# Side-chain requirements of a nanobody against the autoproteolytic subunit of DNA polymerase V

The target is the autoproteolytic subunit of DNA polymerase V, an error-prone bacterial enzyme that copies past DNA lesions. The site comprises several β-strands and their adjoining loops, and the binder is a 126-residue nanobody (VHH). All structures here are computed, so every effect on binding is a prediction and not a measurement.

Target sequence: MDGEDFFGAAYKGSKQFTQQQVKTANATGFGAAADDYAERGIDLNEQLIKNKPATFFFKMKGDAMQQAGIFDGDILIVDRSLKLVNGKIIVAVLNGELLVRRFHKNFSSAFLIPENTRYKPVNLAEFSDFKVWGVVVHSIRSFEKLI

Starting nanobody: EVQLVESGGGLVQPGGSLRLSCAASGRTISTFLLAWYRQAPGKGRELVAGIDAGGSTDYADSVKGRFTISRDNAKNTLYLQMNSLRPEDTAVYYCVADDLNDYLGVRINGKPKLYWGQGTLVTVSS

Backbone model:
Amino acid sequence: MDGEDFFGAAYKGSKQFTQQQVKTANATGFGAAADDYAERGIDLNEQLIKNKPATFFFKMKGDAMQQAGIFDGDILIVDRSLKLVNGKIIVAVLNGELLVRRFHKNFSSAFLIPENTRYKPVNLAEFSDFKVWGVVVHSIRSFEKLI
Amino acid sequence: EVQLVESGGGLVQPGGSLRLSCAASGRTISTFLLAWYRQAPGKGRELVAGIDAGGSTDYADSVKGRFTISRDNAKNTLYLQMNSLRPEDTAVYYCVADDLNDYLGVRINGKPKLYWGQGTLVTVSS
Repeated sequence: MDGEDFFGAAYKGSKQFTQQQVKTANATGFGAAADDYAERGIDLNEQLIKNKPATFFFKMKGDAMQQAGIFDGDILIVDRSLKLVNGKIIVAVLNGELLVRRFHKNFSSAFLIPENTRYKPVNLAEFSDFKVWGVVVHSIRSFEKLI
Repeated sequence: EVQLVESGGGLVQPGGSLRLSCAASGRTISTFLLAWYRQAPGKGRELVAGIDAGGSTDYADSVKGRFTISRDNAKNTLYLQMNSLRPEDTAVYYCVADDLNDYLGVRINGKPKLYWGQGTLVTVSS
């Protein structure tokens, strides 16, 4: 995350639409499910975005979070209204640069933790310019393009 | 604003037990990092035990196996169970809280703001 534009906005092309999903509880066992399918729609903005004014999209760079299932090129959904607790994956600003890491703090130490053993944790005591920008809530990976 | 009030200190014989409580008011502390610090006469404050919102704990080596930190978020309260007390445990014990949400949008160029109680005295002597 090194100077990429962030998307900062909710999906603008969103309309409510209804998708029919076929569920087979045993190939033929979903009973009245046809009426349920006809009346259901899935809008990913509604499903994934809890607080639209506080929600931003980032593009993941690098593999530092690979073991958490976040890969280079993924779209990250970041929520600036969520409370920070240990174990959250965050977008951090460290000396003016953006990092995506797992946050952990106790009274003795504070670290930004990668989810890839090829990277070392960042000890926040060694830095004078740090902030938590927001909490990563989802990662969206496309398989239509190069992985 | 968070107010922290400790209680449960007192005089106890070596080998005895005490349970300290820290009641928080003004705000809910369920997402905070919480700790007990102590200050023995003529010494600086030292961390005794810490606990995060998820219940993960850590302890100073000098108290491991004897002290247990816990929290009750429904009562907005932090506890320290002190067993097998020794004269060197004599100190003023302080409840300490750190609101991690204070880091949102805050540049760290110094120590974070911590909330401190006024302390409760524990004396271990025969």

Numbering is sequential along each chain, without an antibody scheme. In the starting model, binder Leu33, Ala35, Tyr37, Leu47, Val96 and Asp98 surround target Phe107. CDR1 and CDR2 meet the target loop from Lys83 to Asn86, while CDR3 extends along target Phe130 and Val132. Each variant is made from, and compared with, the best design so far, termed the working design. All mutations are in the binder.

## The Phe107 loop and the strand edge

The Leu33Asp variant is predicted to underperform the working design by a wide margin. In CDR1, Leu33 rests against target Lys105, Asn106 and Phe107, whereas with aspartate the nanobody cannot be placed reliably. Burying a charge beside the aromatic ring, while also giving up nonpolar surface, is the likely cost.

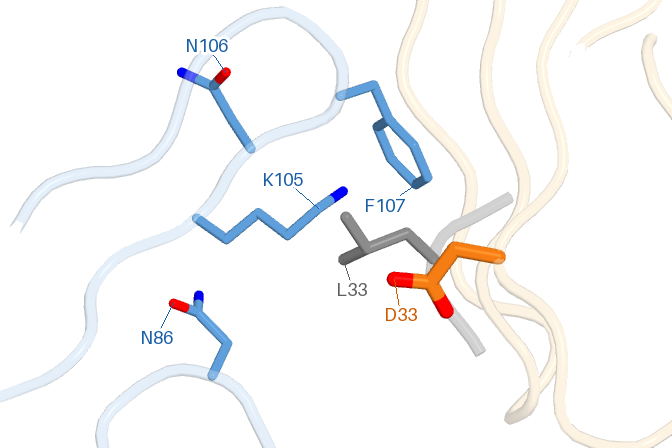
Leu33Asp is shown with the old side chain in gray, the new one in orange, and target Asn86, Lys105, Asn106 and Phe107 in blue. The close-ups each come from a single predicted structure, whose polar contacts are dashed; only those that persist from model to model count as bonds in the text.

If Arg107Asp is introduced into CDR3, the predicted verdict is essentially no change. The arginine's salt bridge to target Asp129 gives way to a glancing contact with target Lys131, and binder Leu104 picks up target Lys83 and Leu84. The bridge thus seems either minor or compensated. The starting sequence remains the working design.

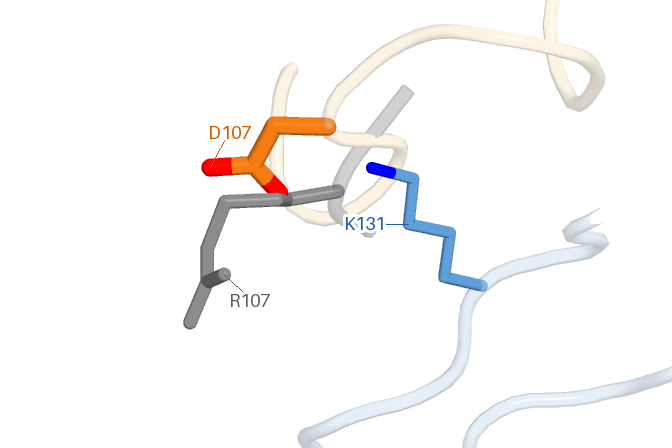
Arg107Asp is shown near target Lys131, with the old binder superimposed on the new pose.

The binder bearing Asp58Glu is predicted to engage the target more tightly than the working design does. In CDR2, Asp58 only grazes target Asn106. Glutamate lies against target Asn106 and Phe107 and hydrogen-bonds to the Phe107 backbone and to Ser108, although binder Val96 loses its contact with Phe107. Since the charge is unchanged, the benefit probably comes from the reach of one extra methylene. Asp58Glu is carried forward.

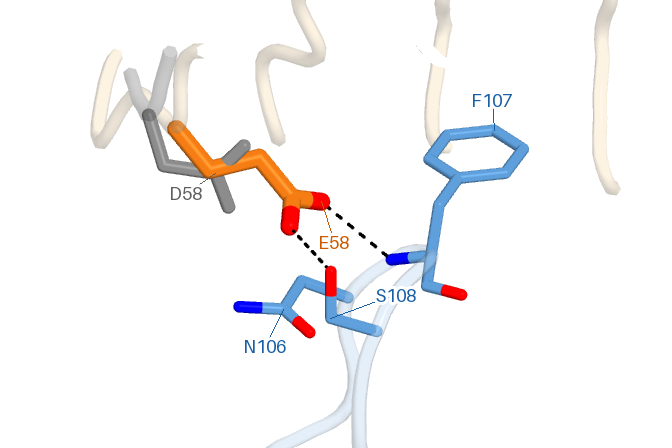
Asp58Glu is shown with target Asn106, Phe107 and Ser108.

In the modelled complex, Glu58Asn with Val106Ala is an affinity-reducing change. Asparagine loses the glutamate's packing and hydrogen bonds and merely brushes target Asn106 and Ser108, while binder Val96 regains target Phe107. In CDR3, Val106 has only faint contact with target Phe130 and Lys131, and alanine keeps the latter. The contacts point toward position 58, but the pair does not separate the two effects. Neither mutation is kept.

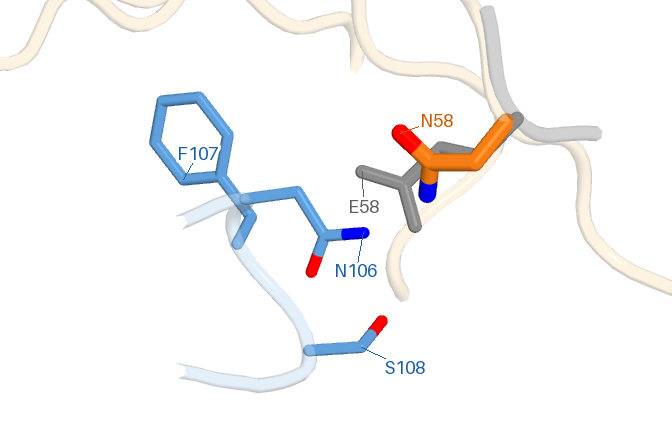
Glu58Asn is shown with target Asn106, Phe107 and Ser108.

As a result of Leu104Phe and Asn109Arg, both in CDR3, predicted affinity is gained. Leu104 contacts target Val132, whereas phenylalanine spreads across target Leu82, Leu84, Val132, Trp133, Gly134 and Val135. Arg109 stays peripheral, adding a light touch on target Asp129 to that on Ser128, and binder Asp52 loses its packing against target Asn86. Fuller coverage of a hydrophobic patch is a plausible explanation, though neither mutation is tested alone. Both enter the working design.

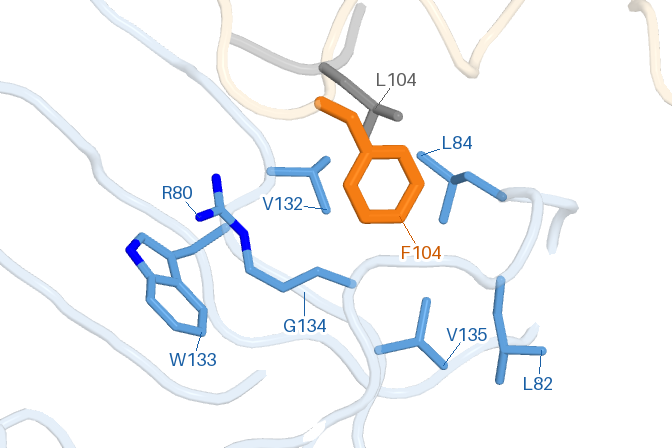
Leu104Phe is shown with target Arg80, Leu82, Leu84 and Val132 through Val135.

The Glu58Phe variant's computed binding falls far short of the working design's. Glutamate here hydrogen-bonds to the backbone of target Phe107 and Ser108 and to the Ser108 side chain, but phenylalanine yields no dependable bound arrangement. A bulky ring cannot replace those bonds and may also crowd the loop.

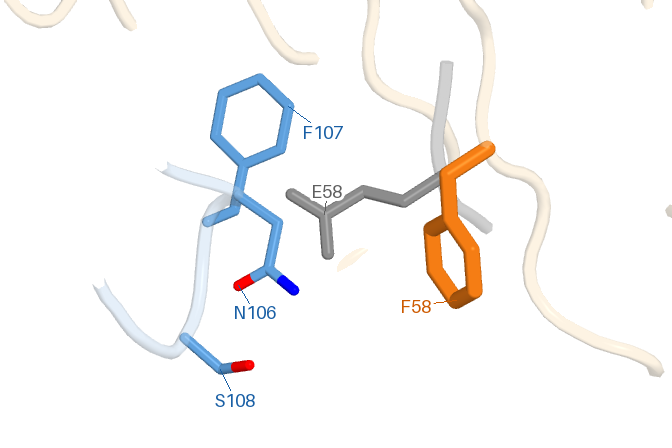
Glu58Phe is shown with target Asn106, Phe107 and Ser108.

If Glu58Asp is introduced, the expected result is impaired binding. The hydrogen bonds to the target loop disappear, leaving a marginal contact with target Asn106, and the return of binder Val96 to target Phe107 does not make up the difference. Glutamate now outranks aspartate in two backgrounds, which supports the argument from reach, and it is retained.

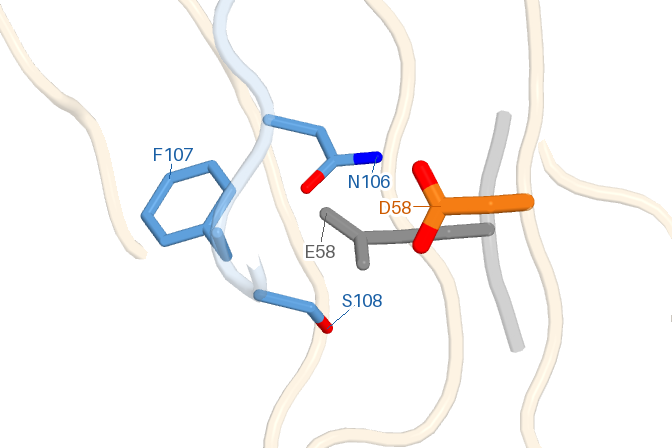
Glu58Asp is shown with target Asn106, Phe107 and Ser108.

## The CDR3 flank and the pocket around Phe107

The binder bearing Val106Ala, Ile108Pro, Arg109Asn and Lys113Arg is predicted to engage the target about as tightly as the working design does. Position 106 skims target Phe130 and Lys131 with either residue. Of the isoleucine's light contacts with target Ser128, Asp129 and Phe130, proline keeps only the first. Asn109 gains a backbone hydrogen bond with target Ser128, and position 113 has no persistent contact before or after. This stretch of CDR3 appears tolerant, and the set is not adopted.

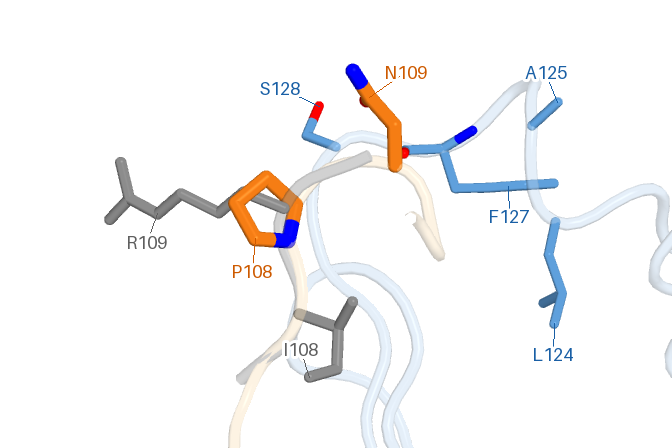
Arg109Asn and Ile108Pro are shown near target Leu124, Ala125, Phe127 and Ser128, with the old binder superimposed on the new pose.

Ala35Ile, in CDR1, is a strongly affinity-reducing change in the model. Both side chains contact target Phe107, but with isoleucine, binder Tyr37 loses that ring, and binder Glu58 loses its packing against target Asn106 and its bond to the Phe107 backbone. New contacts from binder Leu100 to target Lys105 and from binder Tyr103 to target Phe103 do not compensate. Alanine probably leaves the space that lets the ring settle among its other partners.

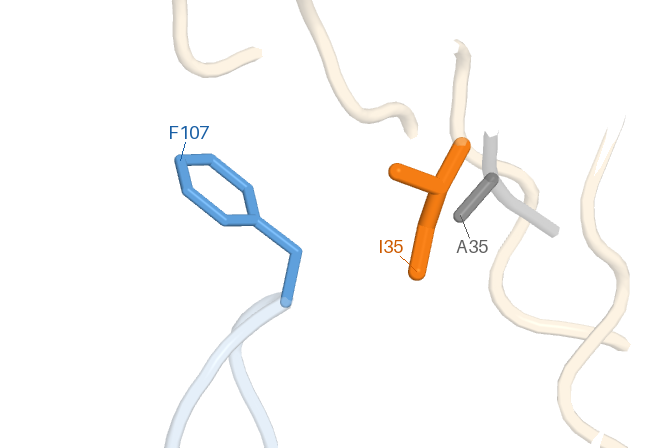
Ala35Ile is shown with target Phe107.

As a result of Asp98Gln, predicted affinity is neither appreciably gained nor lost. This CDR3 aspartate forms a salt bridge with target Lys105 and lies against target Phe107, while glutamine scarcely reaches either. Binder Val96 gains target Phe107, and binder Tyr103 gains target Leu84 and Phe103, which may offset the loss. The working design keeps Asp98.

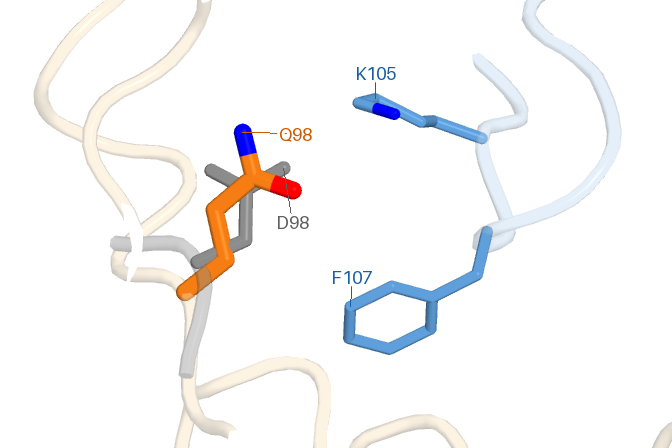
Asp98Gln is shown with target Lys105 and Phe107.

The Ile108Tyr variant's predicted binding parallels that of the working design. Isoleucine only brushes target Ser128 through Phe130, whereas Tyr108 sits against Phe130 and pairs with its backbone. The added contacts bring no evident benefit, for reasons the model does not reveal, and the mutation is set aside.

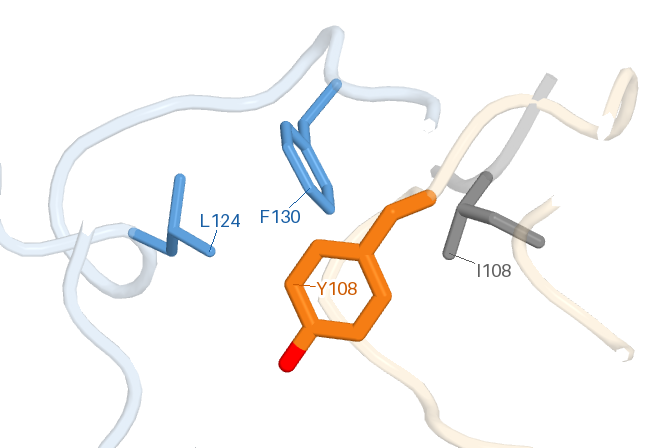
Ile108Tyr is shown with target Leu124 and Phe130.

If Arg107Tyr is introduced, the computed verdict is again little change. In the current working design, Arg107 makes only slight contact with target Asp129, Phe130 and Lys131, while tyrosine packs against Phe130. Acidic and aromatic replacements have each matched arginine, suggesting that this position discriminates little. Arginine stays.

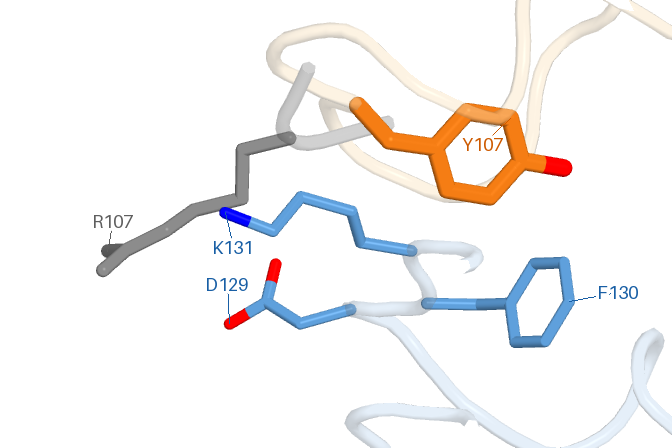
Arg107Tyr is shown with target Asp129, Phe130 and Lys131.

## The Lys83–Asn86 loop and the surroundings of Lys105

The binder bearing Asp52Glu is expected to engage the target less tightly than the working design does. In CDR2, Asp52 hydrogen-bonds to target Asn86. Glutamate keeps that bond and adds one to target His104, but neighboring binder Ala53 loses its contact with target Val85. Aspartate already reaches its partner, so extra length may disturb the local fit by more than another hydrogen bond repays.

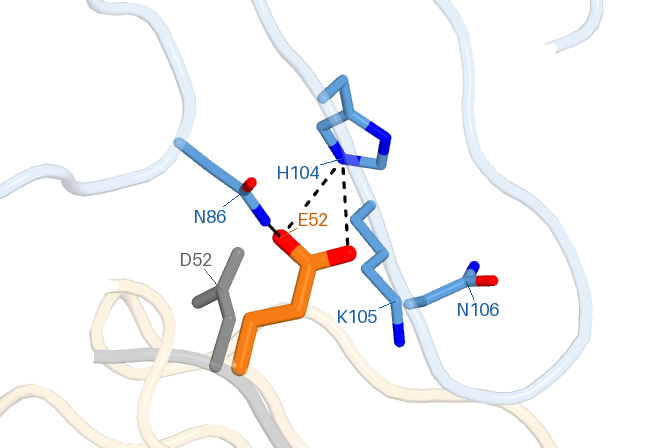
Asp52Glu is shown with target Asn86, His104, Lys105 and Asn106.

The CDR3 combination of Asp98Gln, Ile108Pro, Arg109Asn and Pro112Asn is modelled as roughly affinity-neutral. Position 98 loses its salt bridge to target Lys105, and the other three positions, previously in marginal contact, make no lasting contact at all. Meanwhile binder Asp52, Val96 and Leu100 gain packing against target Asn86, Phe107 and Lys105, respectively. These shifts may balance out, and the working design is unchanged.

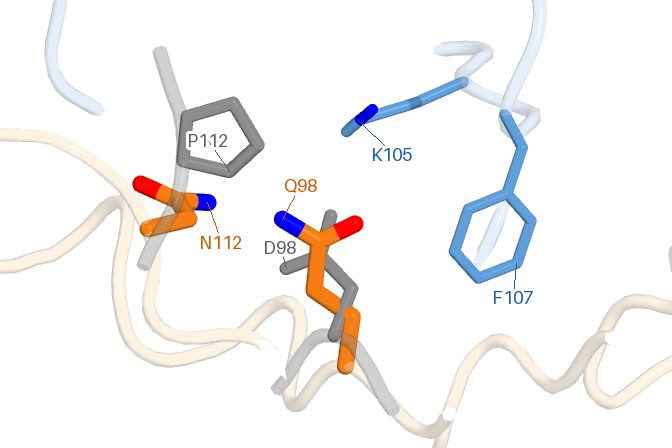
Asp98Gln and Pro112Asn are shown with target Lys105 and Phe107.

As a result of Thr28Asp in CDR1 and Asp98Glu, Asn101Ser and Val106Ala in CDR3, predicted affinity is gained. Glu98 preserves the salt bridge to target Lys105 but gives up packing against target Phe107. Ser101 keeps the hydrogen bond to the backbone of target Leu84 without the asparagine's contact with target Lys83. Position 28 remains without a stable contact, and position 106 loses its faint ones. Elsewhere, binder Val96, Leu100 and Tyr103 gain target Phe107, Lys105 and Phe103, respectively. Better seating of these neighbors may explain the gain, which cannot be assigned to any one mutation. All four are carried forward.

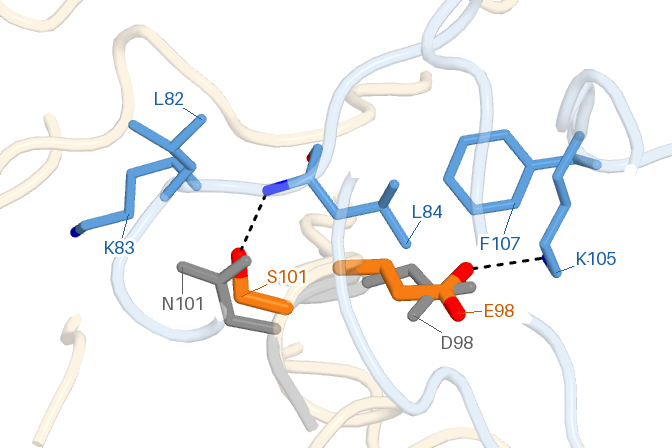
Asn101Ser and Asp98Glu are shown with target Leu82, Lys83, Leu84, Lys105 and Phe107.

## Contacts across the CDRs

The variant with Thr31Val, Leu33Phe, Glu98Thr and Phe104Asp is predicted to underperform the working design severely. Beforehand, Thr31 lies against target Lys83 and Val85, Leu33 meets target Lys105 through Phe107, Glu98 pairs with target Lys105, and Phe104 covers target Val132 through Gly134. Afterward, no trustworthy complex emerges. Crowding near target Phe107 and a charge on the hydrophobic patch are both plausible causes, but they cannot be separated. The variant is discarded.

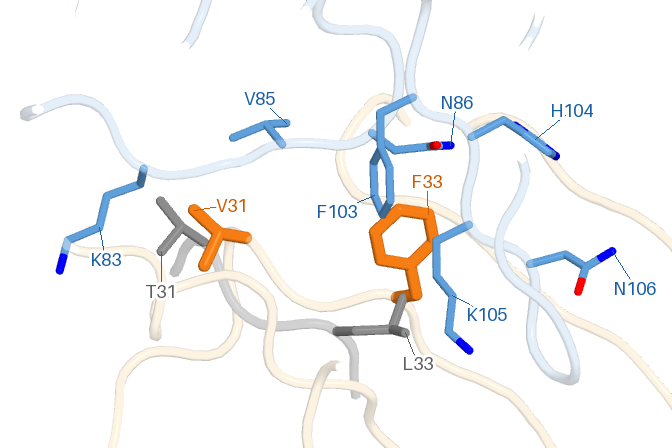
Leu33Phe and Thr31Val are shown with target Lys83, Val85, Asn86 and Phe103 through Asn106.

If Glu58Asp, Ser101Asn, Phe104Leu and Arg109Asn are introduced, the predicted verdict is a large impairment. Asp58 forfeits the hydrogen bonds to target Phe107 and Ser108, Leu104 holds target Val132 but not Trp133 or Gly134, and Asn109 loses the arginine's packing against target Ser128. Asn101 regains target Lys83, and binder Arg27 no longer sits close to that like charge, yet these changes do not suffice. The drop exceeds that for Glu58Asp alone in an earlier background, suggesting that the other mutations collectively contribute.

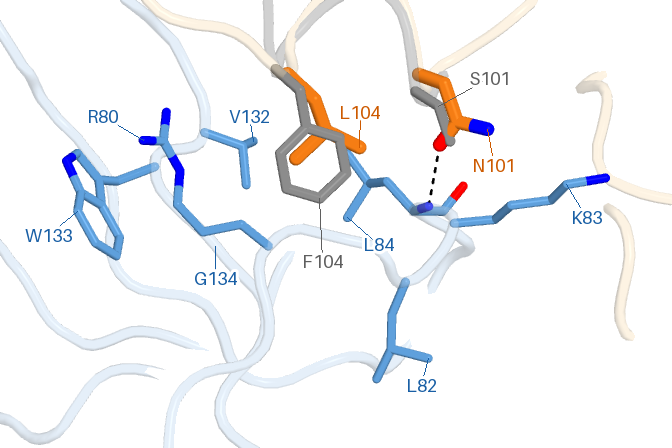
Phe104Leu and Ser101Asn are shown with target Arg80, Leu82 through Leu84, and Val132 through Gly134.

## The whole interface

The best design overall carries Thr28Asp, Asp58Glu, Asp98Glu, Asn101Ser, Leu104Phe, Val106Ala and Asn109Arg. Its predicted binding is far better than that of the starting nanobody, and its interface is modelled with confidence.

Final nanobody: EVQLVESGGGLVQPGGSLRLSCAASGRDISTFLLAWYRQAPGKGRELVAGIDAGGSTEYADSVKGRFTISRDNAKNTLYLQMNSLRPEDTAVYYCVAEDLSDYFGARIRGKPKLYWGQGTLVTVSS

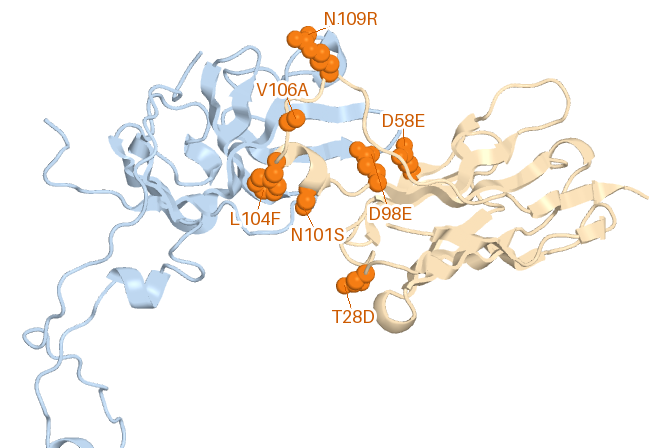
The final complex is shown with the target in pale blue, the binder in pale orange, and side chains that differ from the start as orange spheres.

The predictions favor a nonpolar pocket with room for target Phe107, built from binder Leu33, a small Ala35, Tyr37, Leu47 and Val96. Beside it, they favor acidic side chains matched in length to their partners: glutamate at binder position 58, which reaches target Phe107 and Ser108, and the shorter aspartate at position 52, facing target Asn86.

In CDR3, the favored designs lay Phe104 over target Val132 through Gly134, pair Glu98 with target Lys105, and bond Ser101 to the backbone of target Leu84. These three residues are supported only in combination with other mutations, and the salt bridge can be lost with little predicted cost. Binder positions 106 to 109 accept varied chemistry, and extra contacts there do not by themselves improve the ranking. The predictions argue against aspartate at position 33, added bulk at 35, a longer acid at 52, and a short or aromatic side chain at 58.